The target is 50S ribosomal protein L29 from a Planctomycetaceae bacterium, a small helical component of the large ribosomal subunit.

Target sequence: MAATTVPETRTFMFSEEERVEMVRLLEQSLREIRGEIHKTHTPEYRNRVIGQESLLRGLLAKLQRVSE

The starting binder is a 94-residue minibinder: DPEQDRALIQFARRVLRLLARMWRFRVERAVEDPDVSAEELEEILREIEESARRLVRVFASIFRRNGVENPAEAARRLARRARERLAEIRALVN

The two are predicted to dock like this:
């Protein structure tokens, strides 16, 4: 059984299959966002997207550690 | 444990919110892109709808694994939130 720390220092249990599925969903979203950041010309909109990307990357890093 | 249940349900809602913002952004860009056909836009929407179903399904399993009280109801509430987000995103196409 794998345990991970998610927001507010809580620990939740994920199976390997659950972790992989969540990683897959997050990675797909990151791939789509990376492609669009370079096309966005409005600084305010770009900064919002970069902020969302950062939150997703942080979450992804936490989920990827659970497999260990 | 009610505090643990609330924390996990809130975590699921935060993940949905983040993904929905990214899905909305993807659709907004596709709608504005003259090179994206109506068929391509519908495929993007289908992919997003499938992703939302997968998210709800994986959290239903996580709720059960973590002993959430009434995990089926928690999953149904998450699914309703996902459908609300998807309806908002589809509205961008019209």
């Amino acid at each position: 059984m794998a345990a991970t720390t998610v927001p507010e220092t809580r620990t939740f249990m994920f199976s390997e299959e659950e972790r992989v599925e969540m990683v897959r969903l997050l990675e797909q979203s990151l791939r789509e966002i990376r492609g669009e950041i370079h096309k966005t010309h409005t600084p305010e909109y770009r900064n919002r997207v970069i902020g969302q990307e950062s939150l997703l990357r942080g979450l992804l890093a936490k989920l990827q550690r659970v497999s260990e | 444990d009610p505090e643990q249940d609330r924390a996990l349900i809130q975590f699921a809602r935060r993940v949905l919110r983040l993904l929905a913002r990214m899905w909305r952004f993807r659709v907004e860009r596709a709608v504005e892109d003259p090179d994206v056909s109506a068929e391509e836009l519908e495929e993007i929407l289908r992919e997003i709808e499938e992703s939302a179903r997968r998210l709800v399904r994986v959290f239903a399993s996580i709720f059960r694994r973590n002993g959430v009280e009434n995990p089926a109801e928690a999953a149904r509430r998450l699914a309703r939130r996902a459908r609300e987000r998807l309806a908002e995103i589809r509205a961008l196409v019209n």

The site runs from a target loop carrying F12, M13 and F14 along a helical face, where M22, L25, L26, I33, L55, L56 and L59 offer hydrophobic surface and E18, E21, E32 and E36 offer negative charge. Binder helix 1 stretches from that loop to target Y45, while helix 2 covers the area around target E18 and M22. All structures and changes in binding here are computed, not measured.

Mutations always refer to the binder. Each mutant is built on the baseline, the best design up to that point, and compared with it.

## Mutant 1

Binding to the target under L8F+F11M+R21Q+N66R is predicted to be impaired. Binder L8, F11 and N66 all lie against target F12, and their replacements largely let go of it. M11 also gives up target M22 and L59, and R66 loses the hydrogen bond to the target's M13 backbone. Q21 gains a hydrogen bond to target Q52, but this probably cannot offset the disturbed loop. The starting design remains the baseline.

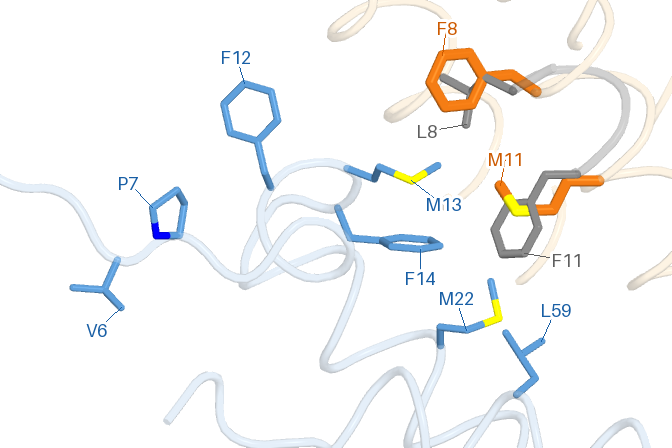
F11M and L8F near target F12, M13, F14, M22 and L59, with old side chains gray, new ones orange and target residues blue. Dashes in these pictures mark polar contacts in a single prediction; the description keeps to bonds found in a majority of the models.

## Mutant 2

With E3D+S61G+I62M+R65W, the binder is predicted to hold the target far less firmly. It cannot be placed reliably, so only the old contacts guide us. Binder S61, I62 and R65 converge on target E18, supplying a hydrogen bond, a nonpolar contact and a salt bridge. Glycine has no hydroxyl and tryptophan no charge, so E18 plausibly loses its polar partners. The mutations are dropped.

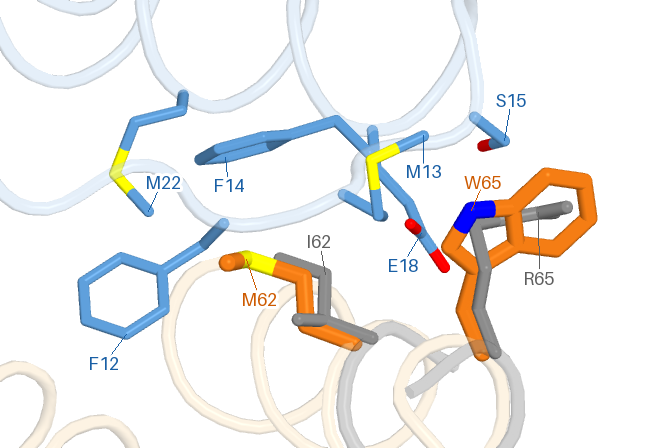
R65W and I62M beside target F12, M13, F14, E18 and M22.

## Mutant 3

The model says V15M+E47Y+V58K+I62L greatly weakens the interface, and the baseline stands. No dependable bound structure emerges. Binder V15 and E47 contribute little direct contact, whereas V58 sits against target E18, E21 and M22, and I62 against F14 and E18. Despite the nearby acids, lysine may fit poorly in the valine's compact space, though any of the four mutations could contribute.

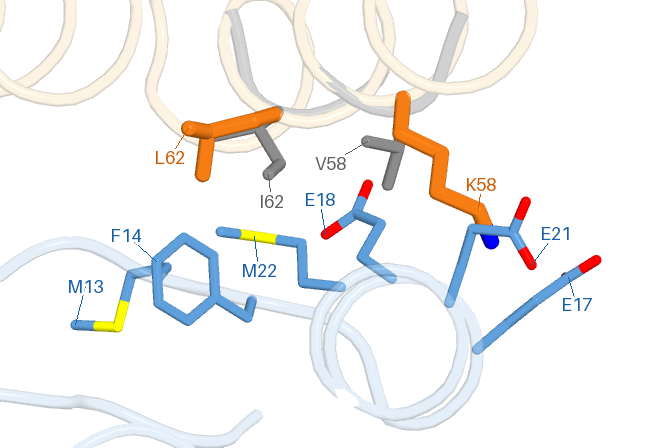
V58K and I62L, laid onto the baseline's pose, near target F14, E18, E21 and M22.

## Mutant 4

The E3Q+E47R mutant is predicted to bind better than the baseline. Position 3 only grazes target R10, before and after. On helix 2, binder E47 has no stable partner, but R47 forms a salt bridge with target E32. Reversing the charge beside an acidic surface is the likelier explanation, although neither mutation is tested alone. Both are carried forward.

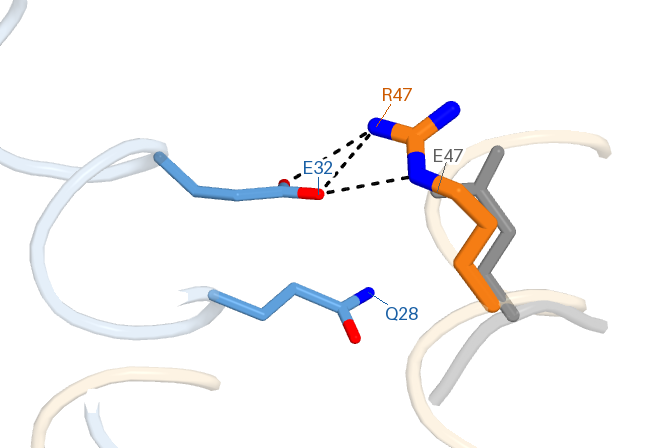
E47R with target Q28 and E32.

## Mutant 5

Binding under R26Y+R29M is predicted to be impaired. These helix 1 arginines form salt bridges, R26 with target E32 and R29 with target E36, and R29 also hydrogen-bonds to the target's K39 backbone. Y26 instead rests against target E32, I33 and E36, and M29 against E36 and I37. In this setting, the new packing apparently does not repay the lost polar interactions. The baseline is unchanged.

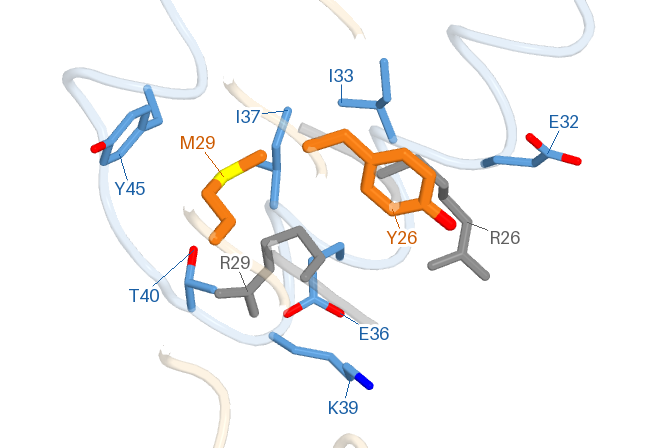
R29M and R26Y among target E32, I33, E36, I37 and K39.

## Mutant 6

With M22T+R26Y+R29M+A30L, the binder is predicted to hold the target more firmly. The same arginines are gone, so the difference from the previous mutant lies with M22T, A30L or both. Binder M22 touches target I33 and Q52; the smaller T22 hydrogen-bonds to Q52 and meets S29, I33 and L56. L30 reaches target E36, which the alanine does not, and M29 now extends to target I33, H41 and Y45.

Perhaps the shorter side chain at 22 lets the helix settle so that Y26 and M29 fit better. All four mutations enter the baseline.

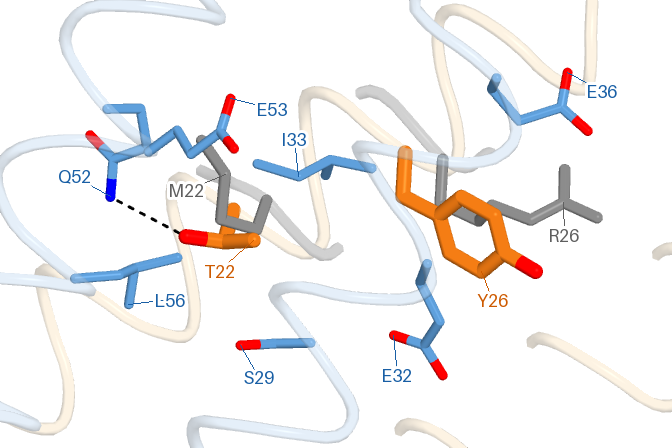
M22T and R26Y with target S29, E32, I33, E36, Q52 and L56.

## Mutant 7

The model says Q4W+N66Y greatly weakens the interface. Both positions flank the target loop. W4 spreads over target V6, P7, T11 and F12 but loses the glutamine's hydrogen bond to the T11 backbone. Y66 retains the bond to the target's M13 backbone. Binder A7 loses target F12 and binder F11 loses target L59, suggesting that the added bulk displaces existing packing. Neither mutation is kept.

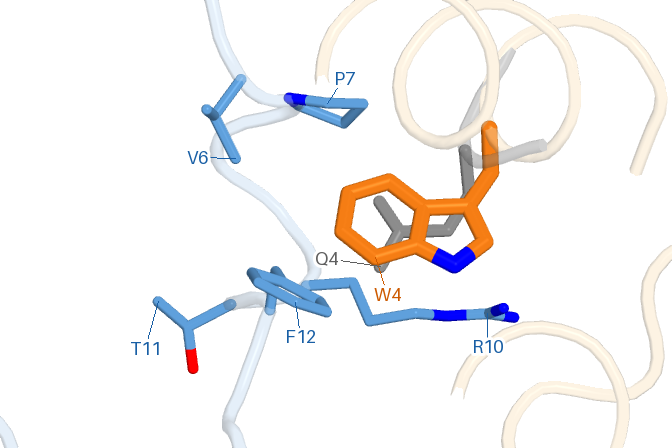
Q4W against target V6, P7, R10, T11 and F12.

## Mutant 8

The L8F+R47A+S51P+R54K mutant is predicted to bind far worse, and is discarded. Its placement is too uncertain to read contacts from. Alanine cannot preserve the R47 salt bridge with target E32, and proline at 51 is likely to distort helix 2 near target L25. The other mutations alter contacts with target F12, E21 and L25, so the cause remains unresolved.

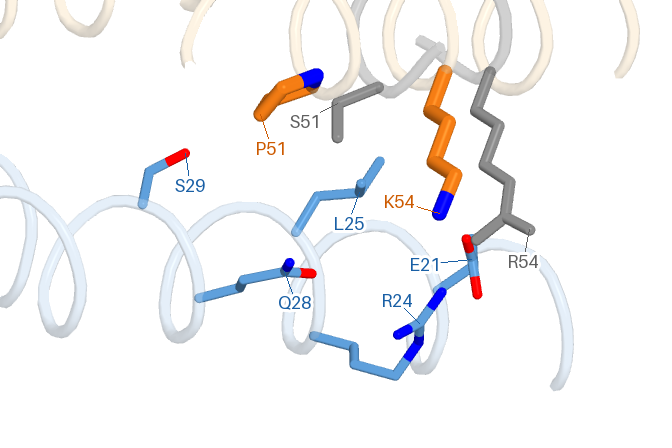
R54K and S51P near target E21, R24, L25, Q28 and S29.

## Mutant 9

Binding under L19V+E28A is predicted to be severely impaired. Binder L19 sits against target L26, which the shorter valine only brushes. Further along helix 1, A28 cannot make the glutamate's hydrogen bond to target Y45. Both side chains probably need their reach, though so few changed contacts hardly explain the size of the drop. The baseline keeps L19 and E28.

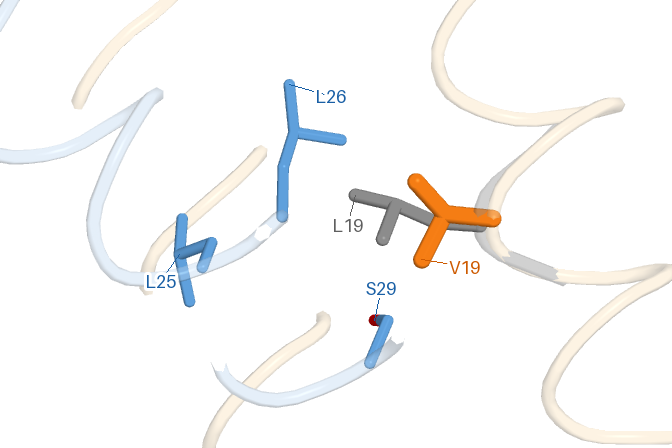
L19V beside target L25, L26 and S29.

## Mutant 10

With Q4N+R54F, the binder is predicted to hold the target about as firmly. N4 loses the hydrogen bond to the target's T11 backbone, suggesting that this bond is dispensable. F54 lies against target E21 and L25 much as the arginine does, so a ring seems able to stand in for the arginine's hydrocarbon stem. Without a gain, the baseline stays.

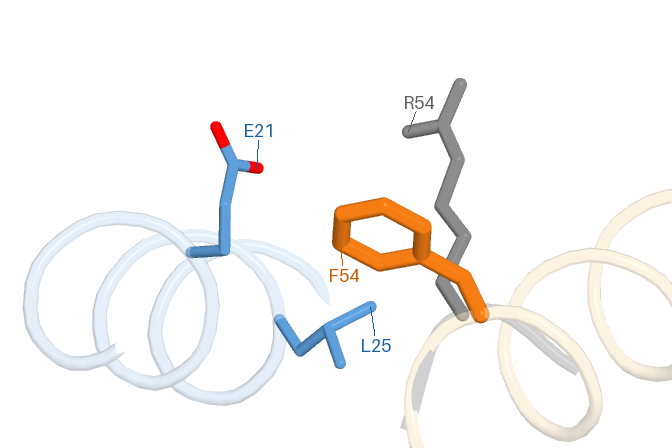
R54F with target E21 and L25.

## Mutant 11

The model says D33K+V58E+S61K+N66L greatly weakens the interface, and these mutations are dropped. No trustworthy complex is obtained, but there are chemical suspects. Binder D33, in a loop, pairs with target K39, which lysine would repel. E58 brings an acid toward target E18 and E21. K61 replaces the serine bonded to target E18, and leucine's side chain cannot hydrogen-bond to the target's M13 backbone as N66 does.

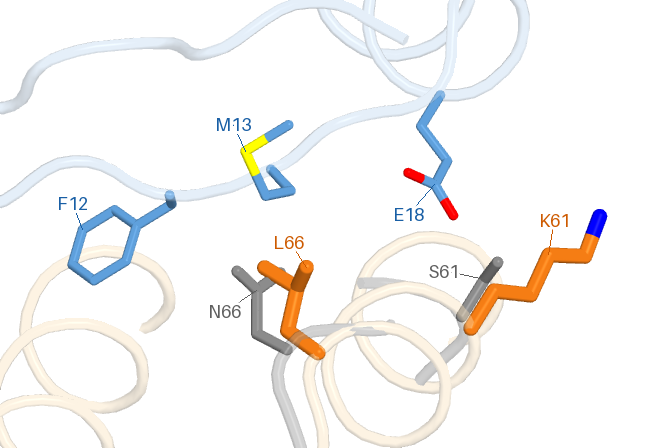
N66L and S61K, laid onto the baseline's pose, near target F12, M13 and E18.

## Mutant 12

The F25L+E32D mutant is predicted to bind better. Binder L25 keeps the phenylalanine's neighbours, target Y45, R48, V49 and Q52. Binder D32 touches and hydrogen-bonds to target Y45, where the glutamate has no lasting contact. Binder E28 now bonds to that tyrosine through its backbone, and its side chain forms a salt bridge with target R48. The smaller residues may allow this polar network to assemble. Both join the baseline.

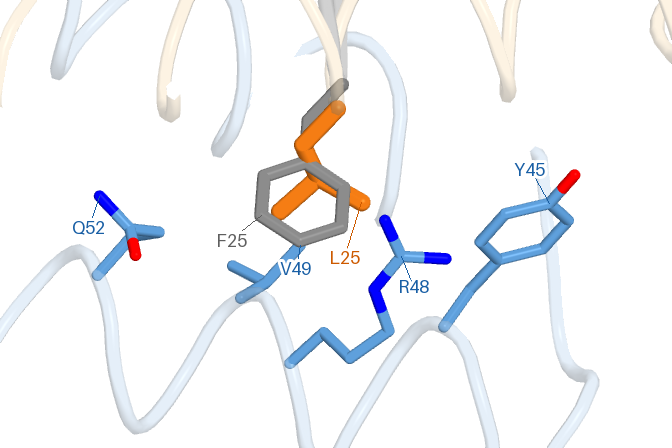
F25L among target Y45, R48, V49 and Q52.

## Mutant 13

Binding under L8A+L18F is predicted to be impaired, so both leucines stay. A8 still touches target F12, and F18 keeps the leucine's partners, target L55, L56 and L59. Alanine may cover too little, or the ring may crowd its neighbours, since binder V15 loses target L59. The contacts do not settle it.

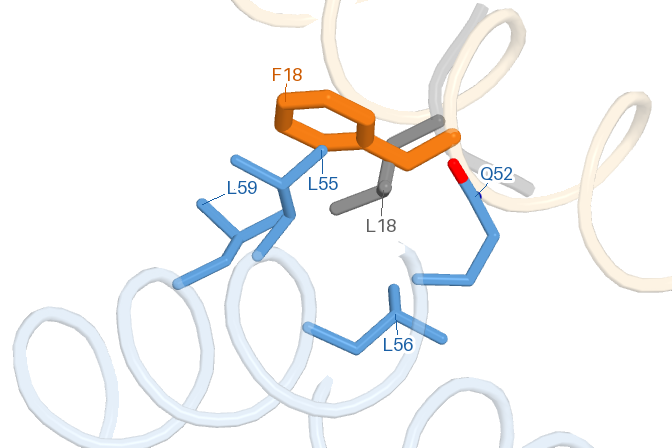
L18F against target Q52, L55, L56 and L59.

## Mutant 14

With T22S+I62V, the binder is predicted to hold the target about as firmly. S22 loses contact with target I33 but keeps the hydrogen bond to Q52 and adds one to S29. V62 retains target F14 and E18 while giving up M22. Trimming a methyl from each seems tolerable, but the baseline is retained.

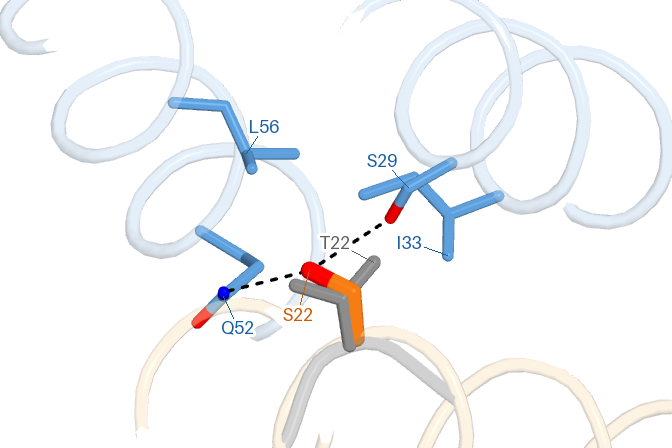
T22S with target S29, I33, Q52 and L56.

## Mutant 15

The model says L8I+R54I leaves the interface essentially intact. I8 meets target F12 just as leucine does. In this baseline, R54 forms a salt bridge with target E21 but also lies close to the like-charged target R24. I54 sheds both interactions and keeps target L25, so attraction and repulsion may roughly cancel. Neither mutation is adopted.

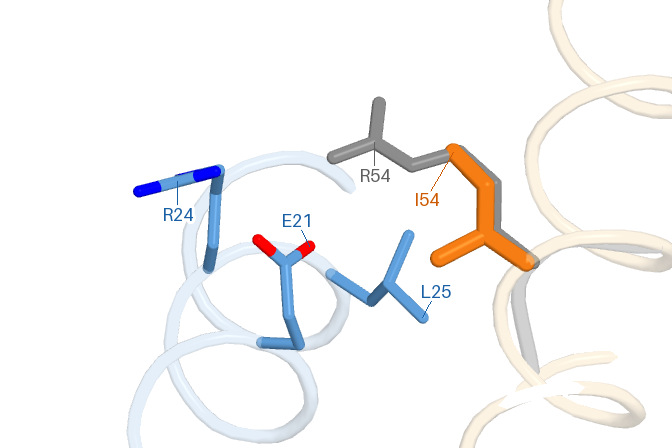
R54I near target E21, R24 and L25.

## Mutant 16

The A7Q+R54N mutant is predicted to bind about as well as the baseline, which stays. Q7 keeps target F12 but loses R10, and binder Q4 loses its bond to the target's T11 backbone. N54 touches target L25 without the salt bridge to E21, again suggesting that the charge at 54 matters little.

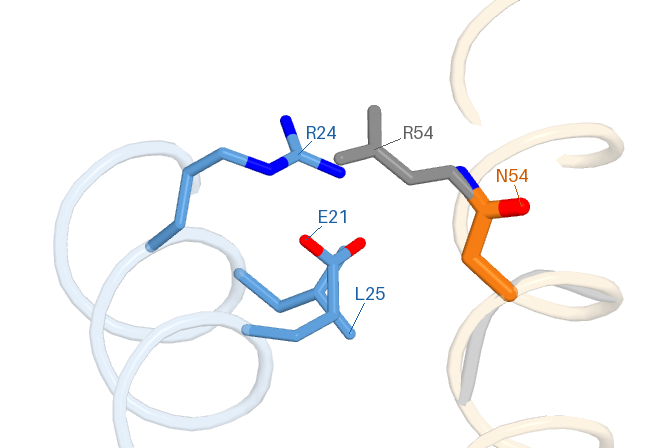
R54N beside target E21, R24 and L25.

## What the target wants

The best design is mutant 12, which accumulates E3Q+M22T+F25L+R26Y+R29M+A30L+E32D+E47R. It is predicted to bind far better than the start, with a confidently modelled interface.

Final sequence: DPQQDRALIQFARRVLRLLARTWRLYVEMLVDDPDVSAEELEEILRRIEESARRLVRVFASIFRRNGVENPAEAARRLARRARERLAEIRALVN

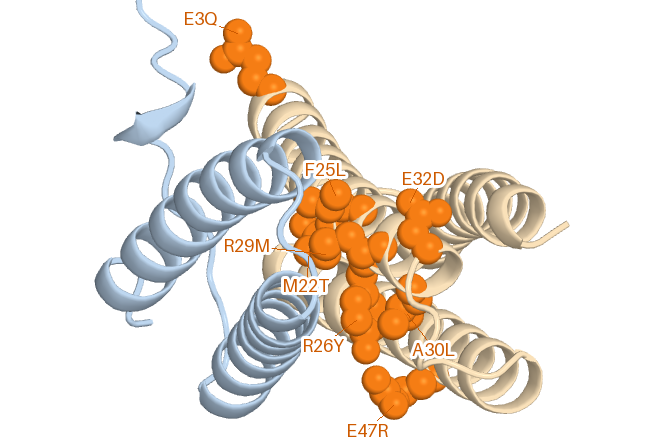
The whole final complex, with the target pale blue, the binder pale orange and side chains that differ from the start as orange spheres.

The predictions favor a hydrophobic stripe along binder helix 1: leucine or isoleucine at 8 and phenylalanine at 11 against target F12, L18 against target L55, L56 and L59, and L19 against target L26. Position 22 suits a small hydroxyl side chain bonded to target Q52. Y26, M29 and L30 cover the area around target I33 and E36, but Y26 and M29 are favored only in the company of T22 and L30. Binder L25, E28 and D32 surround target Y45, with E28 also pairing with target R48.

On helix 2, the predictions favor compact hydrophobic residues at 58 and 62, S61 and R65 facing target E18, and N66 bonded to the target's M13 backbone. R47 arrives with a predicted gain, although its salt bridge is not evident in the final complex. Position 54 accepts aromatic, aliphatic and polar side chains.

The predictions disfavor added bulk around the target loop, charge at binder position 58, proline within helix 2, and shortening 19 and 28 together. Because mutations always come in groups, these warnings are inferences rather than verdicts on single residues.